# Side-chain changes in a minibinder for a Rosaceae ADP-ribosyl cyclase

A loop tryptophan marks this site on the Rosaceae ADP-ribosyl cyclase/cyclic ADP-ribose hydrolase, where hydrophobic strand and helix residues are bordered by polar loops. The binder is a helical protein of 81 residues. All structures and outcomes here are computed predictions, not measurements.

Target: MAVAASSSSGHYYDVFINFRGEDTRKIFVGHLYRALEQKAIHTFIDSEELRKGNDLSKLLKAIDDSRLLIVVFSENYASSTWCLKEIVKILECMDAQNQIVVPVFYQVDPSGIRKLKGSYAEAFAKHEDDSNANKEEVHGWKTTLTRATNLSGWDSRDYN

Starting binder: EEEEEEEEEEDSADSIFFRFLTLLAKYMKRSKNKKGAKAKVKAILKLFGKGDEEALEAAIELLEVLLEEEEEEEEEEEEEE

Mutations always refer to the binder, whose second and third helices form most of the interface.

1. F18W/A25Q changes the second helix, where Phe18 packs against target Phe28, His31 and Leu32, and Ala25 against target Ile41. Predicted binding is greatly weakened relative to the starting design. No reliable placement emerges for the binder. Both side chains grow, so crowding at either position is plausible.

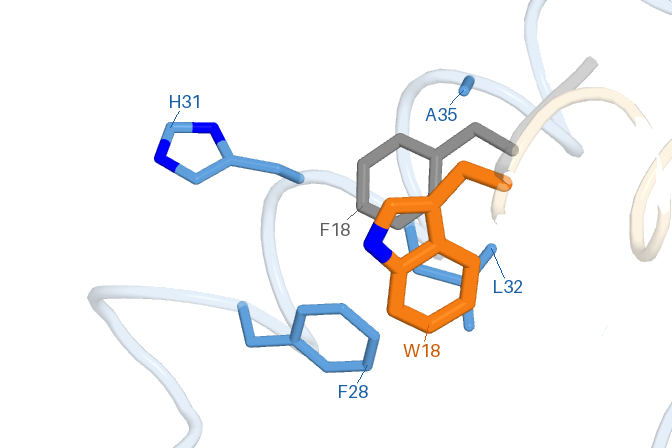
F18W, overlaid on the earlier design's pose, is shown with the old side chain in gray, the new one in orange, and target Phe28, His31, Leu32 and Ala35 in blue. Only one of the repeated predictions is pictured each time, with dashes for its possible hydrogen bonds; a bond that most other predictions lack is treated as absent in the text.

2. A25E/F48L alters the alanine facing target Ile41 and a third-helix ring lying on target Gly153 and Trp154. The pair probably leaves the binder holding the target far less tightly. Again the model cannot position it with confidence. This step and the last both put a long polar residue at position 25, suggesting limited room beside Ile41, though neither isolates that mutation.

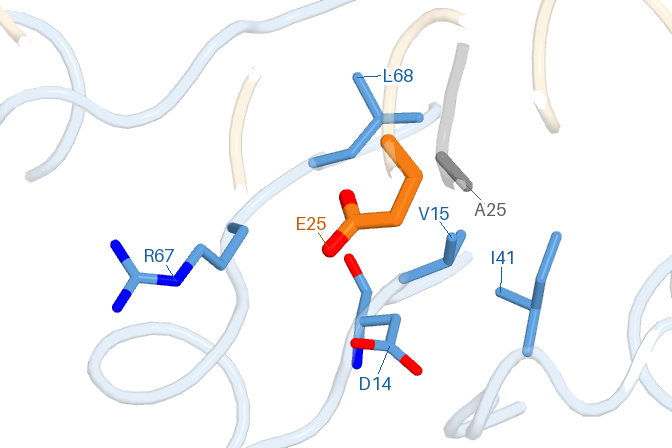
A25E is shown with target Asp14, Val15, Ile41, Arg67 and Leu68.

3. K42P/G49Q changes the third helix. Lys42 hydrogen-bonds to target Asn98 and packs on Ile100, while Gly49 only grazes target Ser152 and Gly153. Computationally, the variant binds less favorably than the starting design. Gln49 packs against and hydrogen-bonds to Ser152, but Pro42 holds no lasting contact, and binder Asp14 leaves target Phe28. Proline is the likelier liability, since it removes the lysine's contacts and can distort a helix.

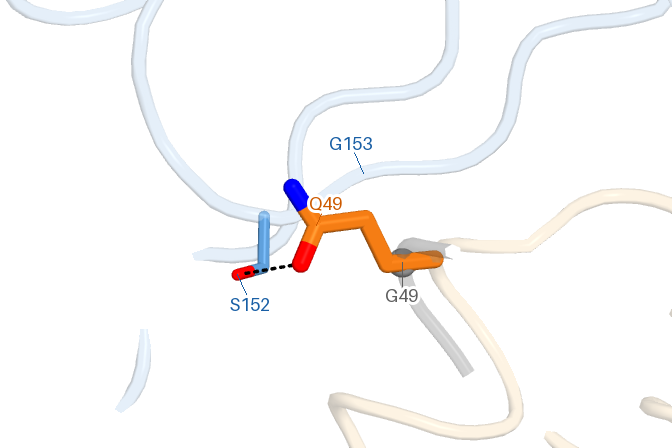
G49Q is shown with target Ser152 and Gly153.

4. D14W/M28Y replaces binder Asp14, which rests on target Phe28, and Met28, which lies against target Arg67, Leu68 and Ile100. Predicted binding is essentially unchanged. Trp14 spreads over target Ile27, Phe28, His31, Tyr106 and Trp154. Tyr28 hydrogen-bonds to the Asn98 backbone but leaves Leu68, and binder Lys42 loses Asn98 and Ile100. The gains and losses may cancel.

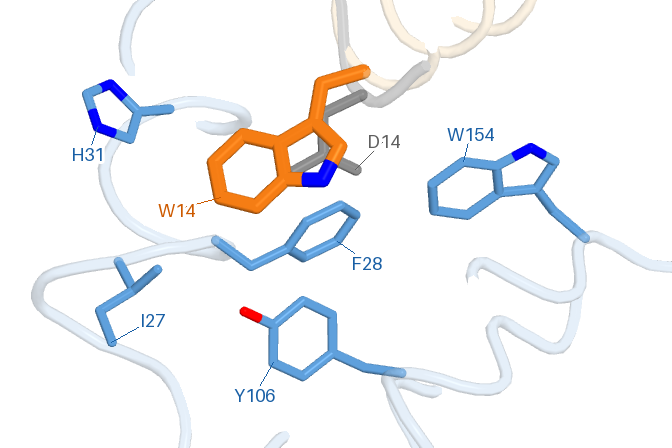
D14W is shown with target Ile27, Phe28, His31, Tyr106 and Trp154.

5. F17I/L45D changes Phe17, which sits against target Phe28, Val104 and Trp154, and Leu45, which covers target Val102. The binder probably holds the target less tightly as a result. Its pose shifts: Ile17 gives up Val104 and touches Ser156, while Asp45 trades Val102 for Ser152. A smaller side chain and a carboxylate are likely poor covers for these nonpolar strand residues.

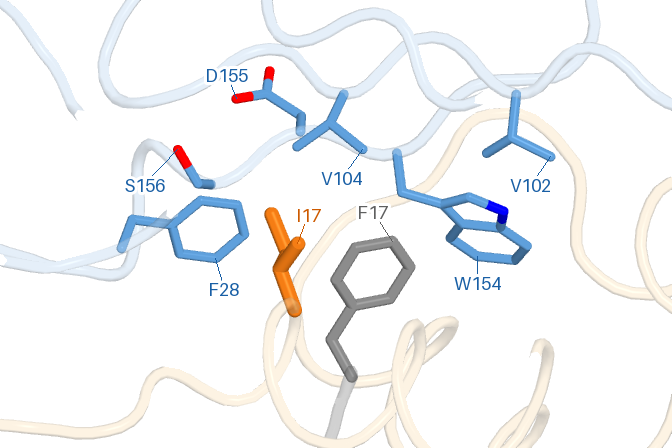
F17I is shown with target Phe28, Val102, Val104, Trp154, Asp155 and Ser156.

6. L21E/L56M alters Leu21, packed against target Leu32 and Ile70, and fourth-helix Leu56, which touches target Tyr159. In the computation, the variant compares very unfavorably with the starting design, and no dependable pose is found. Burying a charge among aliphatic residues at position 21 is a more plausible cause than the conservative change at 56.

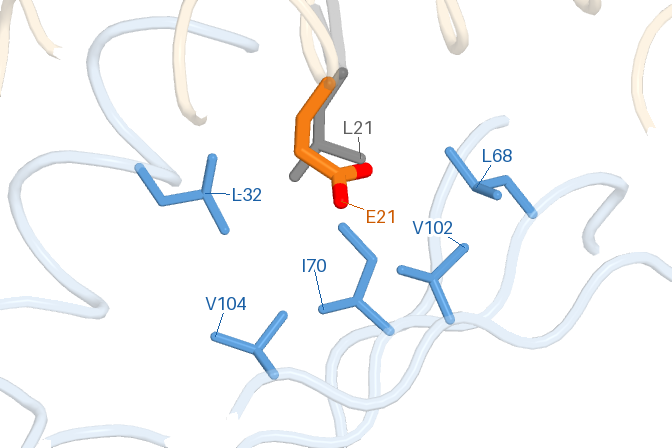
L21E is shown with target Leu32, Leu68, Ile70, Val102 and Val104.

7. D14Q/K38N changes the aspartate on target Phe28 and Lys38, which hydrogen-bonds to the backbone of target Gln97 and Asn98. Predicted binding improves, and both mutations enter the best design so far. Gln14 stays on Phe28. Asn38 keeps the Asn98 backbone bond, hydrogen-bonds to Arg67 and packs on Ile100. Elsewhere, the backbones of binder Met28 and Asp52 bond to Arg67 and Tyr159, respectively, and binder Glu53 meets Tyr159. Neutral amides may suit both the aromatic ring and the arginine better than the original charges.

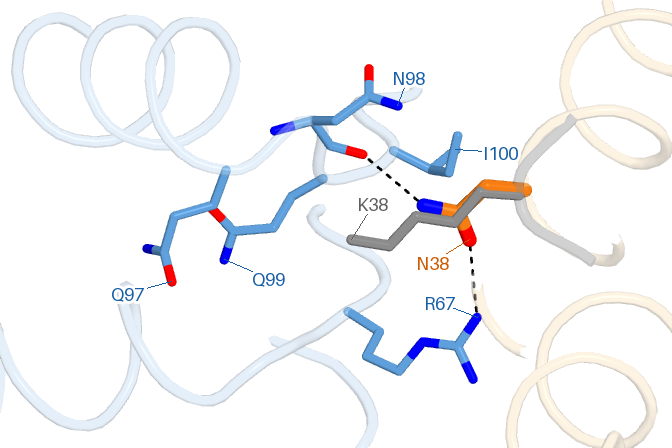
K38N is shown with target Arg67, Gln97, Asn98, Gln99 and Ile100.

8. L24K/V41L replaces Leu24, which contacts target Leu68, and Val41, which contacts target Ile100. This probably loosens binding greatly compared with the best design so far. The predicted complex is too uncertain to assign contacts. Lysine brings charge to a hydrophobic patch and leucine adds bulk, and either could spoil the fit.

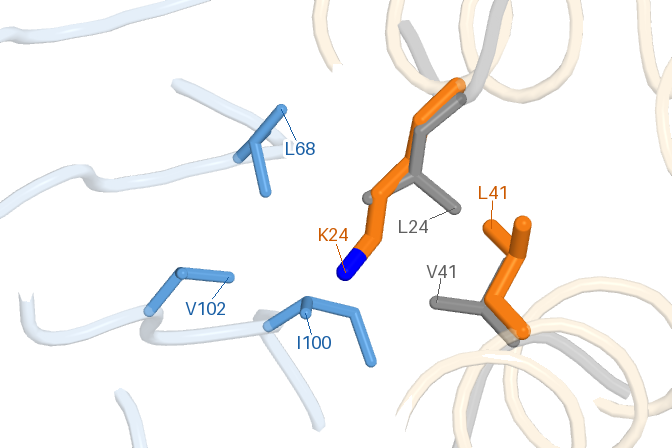
L24K and V41L are shown with target Leu68, Ile100 and Val102.

9. L21Y/F48K changes the leucine on target Leu32 and Ile70 and the phenylalanine on target Gly153 and Trp154. Computed binding is less favorable than for the best design so far. Tyr21 keeps Ile70 and reaches Val102, Val104 and Trp154, but leaves Leu32. Lys48 retains the old packing and hydrogen-bonds to the Gly153 backbone. The added contacts do not explain the decline, though tyrosine may fit the leucine's space poorly.

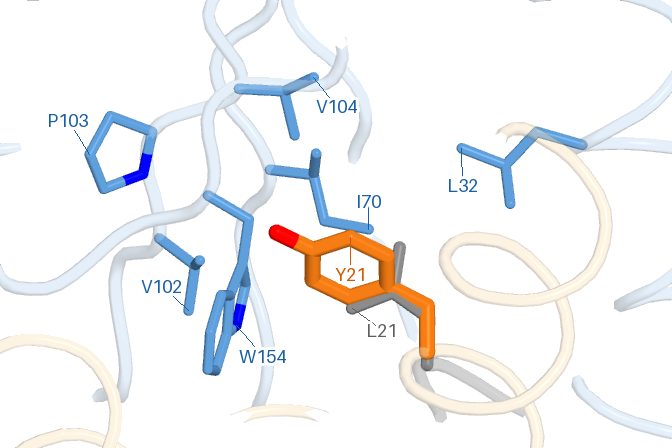
L21Y is shown with target Leu32, Ile70, Val102, Pro103, Val104 and Trp154.

10. K34E/A37D/D52L alters Lys34, which packs on target Arg67 despite their like charges, Ala37, which brushes the same arginine, and loop residue Asp52, whose backbone bonds to target Tyr159. Predicted binding is weakened. Neither new acid forms a stable contact, Leu52 only skims Tyr159, and binder Asn38 loses Ile100. Opposite charge near Arg67 apparently does not make up for lost contacts when no salt bridge forms.

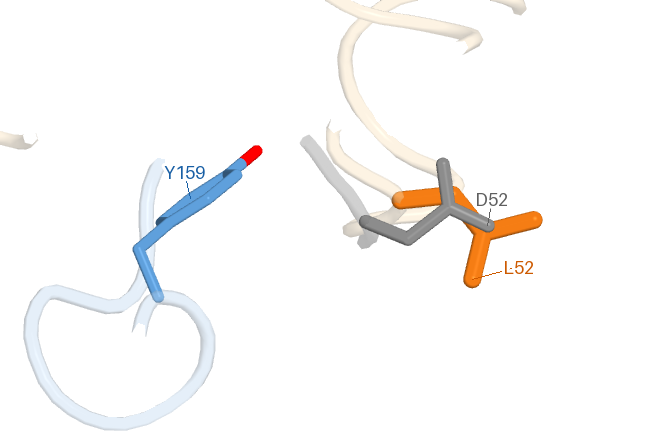
D52L is shown with target Tyr159.

11. K26R/K29R changes Lys26, at the fringe of target Ile41, and Lys29, which forms a salt bridge with target Asp14 and a hydrogen bond with the Ala40 backbone. The binder probably holds the target about as tightly, and the mutations are not kept. Arg26 packs on Ile41, while Arg29 preserves the polar bonds but loses the packing against Asp14. Either basic residue seems adequate here.

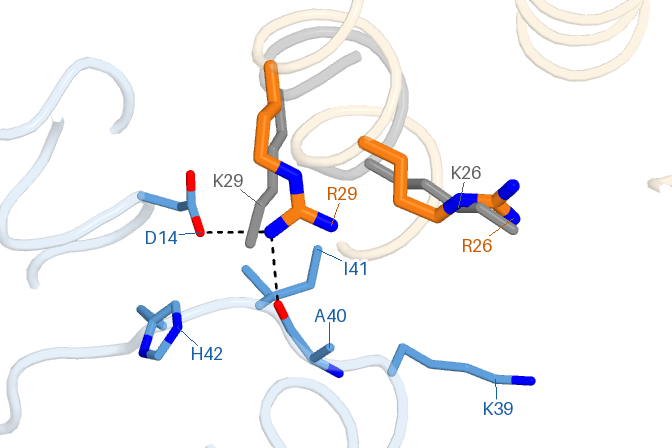
K29R and K26R are shown with target Asp14, Lys39, Ala40, Ile41 and His42.

12. F17M/M28E replaces the ring against target Phe28, Val104 and Trp154 and the methionine against target Arg67, Leu68 and Ile100. Computationally, the variant binds less well than the best design so far. Met17 misses Val104. Glu28 forms a salt bridge with Arg67 but abandons Leu68 and Ile100, and binder residues 52 and 53 lose Tyr159. The ion pair probably cannot repay the lost packing.

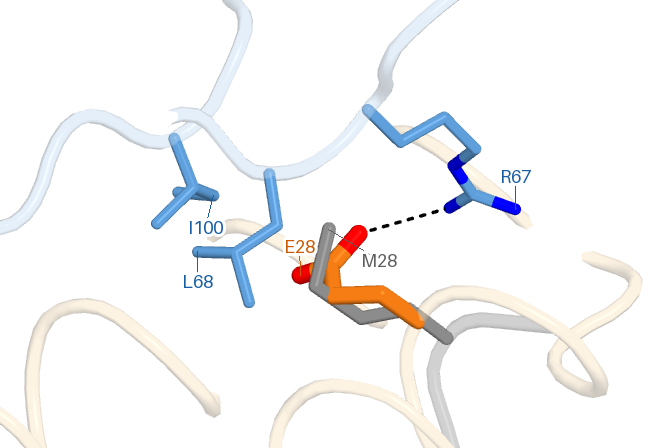
M28E is shown with target Arg67, Leu68 and Ile100.

13. F48L/G49Q changes the phenylalanine on target Gly153 and Trp154 and the glycine just within reach of Ser152. Predicted binding improves, and both mutations are carried forward. Leu48 keeps only Gly153, while Gln49 packs against and hydrogen-bonds to Ser152. Glutamine may help by engaging this loop and by favoring a helix more than glycine does. Both mutations appeared with other partners in steps 2 and 3, which strengthens the suspicion against A25E and K42P.

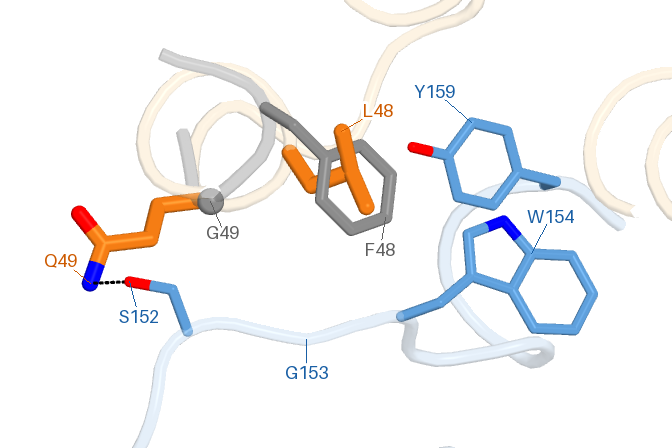
F48L and G49Q are shown with target Ser152, Gly153, Trp154 and Tyr159.

14. F17M/E53D alters the ring beside target Phe28, Val104 and Trp154 and the fourth-helix glutamate on target Tyr159. The binder probably grips less tightly than the best design so far. Met17 retains the ring's partners this time, but Asp53 scarcely reaches Tyr159, which binder Leu56 now contacts, and Leu48 loses Gly153. Every variant lacking Phe17 fares worse, hinting that aromatic packing matters, although each also carries another mutation.

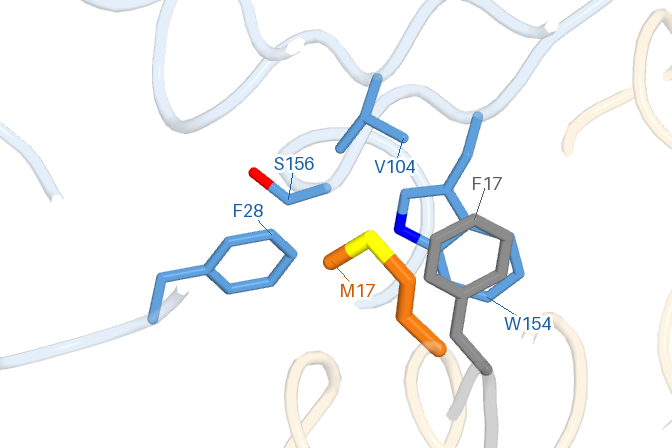
F17M is shown with target Phe28, Val104, Trp154 and Ser156.

15. K42R/L45I/E53L changes the lysine on target Asn98 and Ile100, the leucine on Val102 and the glutamate on Tyr159. Computed binding compares favorably, and this variant becomes the best design so far. Arg42 keeps the lysine's contacts and adds hydrogen bonds to the Asn98 and Gln99 backbone. Ile45 covers both Val102 and Ser152, while Leu53 hardly meets Tyr159. The branched guanidinium and broader packing plausibly contribute, but their shares cannot be separated.

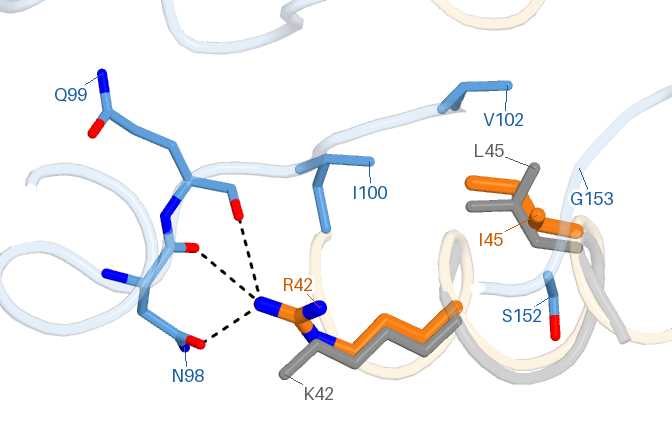
K42R and L45I are shown with target Asn98, Gln99, Ile100, Val102, Ser152 and Gly153.

16. K29R/D52T replaces the lysine bonded to target Asp14 and Ala40 and the aspartate now only marginally touching target Tyr159. Predicted binding is about unchanged, and neither mutation is kept. Arg29 maintains the polar bonds and Thr52 stays peripheral. Binder Phe18 gains target Ala35 and Leu53 gains Tyr159, while Gln14 loses a hydrogen bond to the target Ile27 backbone. As in step 11, lysine and arginine appear interchangeable at position 29.

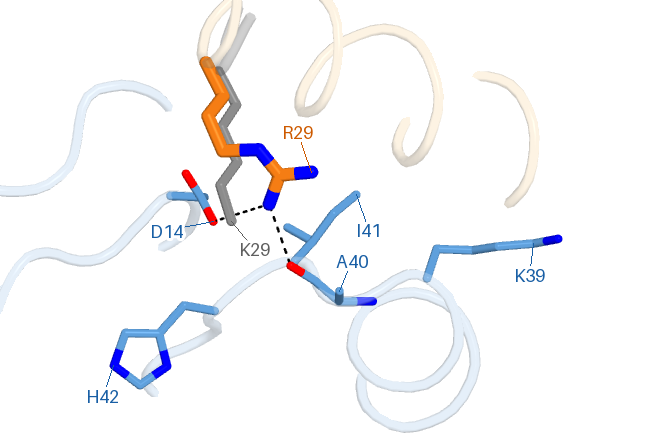
K29R is shown with target Asp14, Lys39, Ala40, Ile41 and His42.

The best design overall comes from step 15 and carries D14Q/K38N/K42R/L45I/F48L/G49Q/E53L. Its interface is modelled with confidence, and it is predicted to bind far better than the starting design.

Final binder: EEEEEEEEEEDSAQSIFFRFLTLLAKYMKRSKNKKGANAKVRAIIKLLQKGDLEALEAAIELLEVLLEEEEEEEEEEEEEE

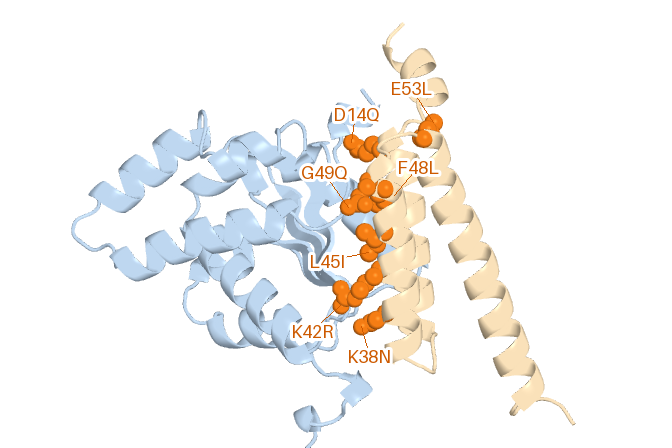
The final complex is shown with the target in pale blue, the binder in pale orange, and side chains that differ from the start as orange spheres.

For this target, the predictions favor a closely fitted hydrophobic center. Binder Phe17 and Phe18 surround target Phe28, with Phe17 also reaching Trp154. Leu21, Leu24, Met28, Val41 and Ile45 cover target Leu32, Ile70, Leu68, Ile100 and Val102, and a small Ala25 faces Ile41.

At the rim, they favor hydrogen-bonding side chains: Gln14 by target Ile27 and Phe28, Asn38 and Arg42 along Arg67, Asn98 and Gln99, Gln49 at Ser152, and a basic residue at 29 opposite target Asp14. Leucine suffices at 48, and side-chain packing from 53 onto Tyr159 appears dispensable.

As inferences from combined mutations, the predictions argue against charge at 21, 24, 28 or 45, larger side chains at 21 or 25, loss of the ring at 17, proline at 42, and acids that displace packing around Arg67.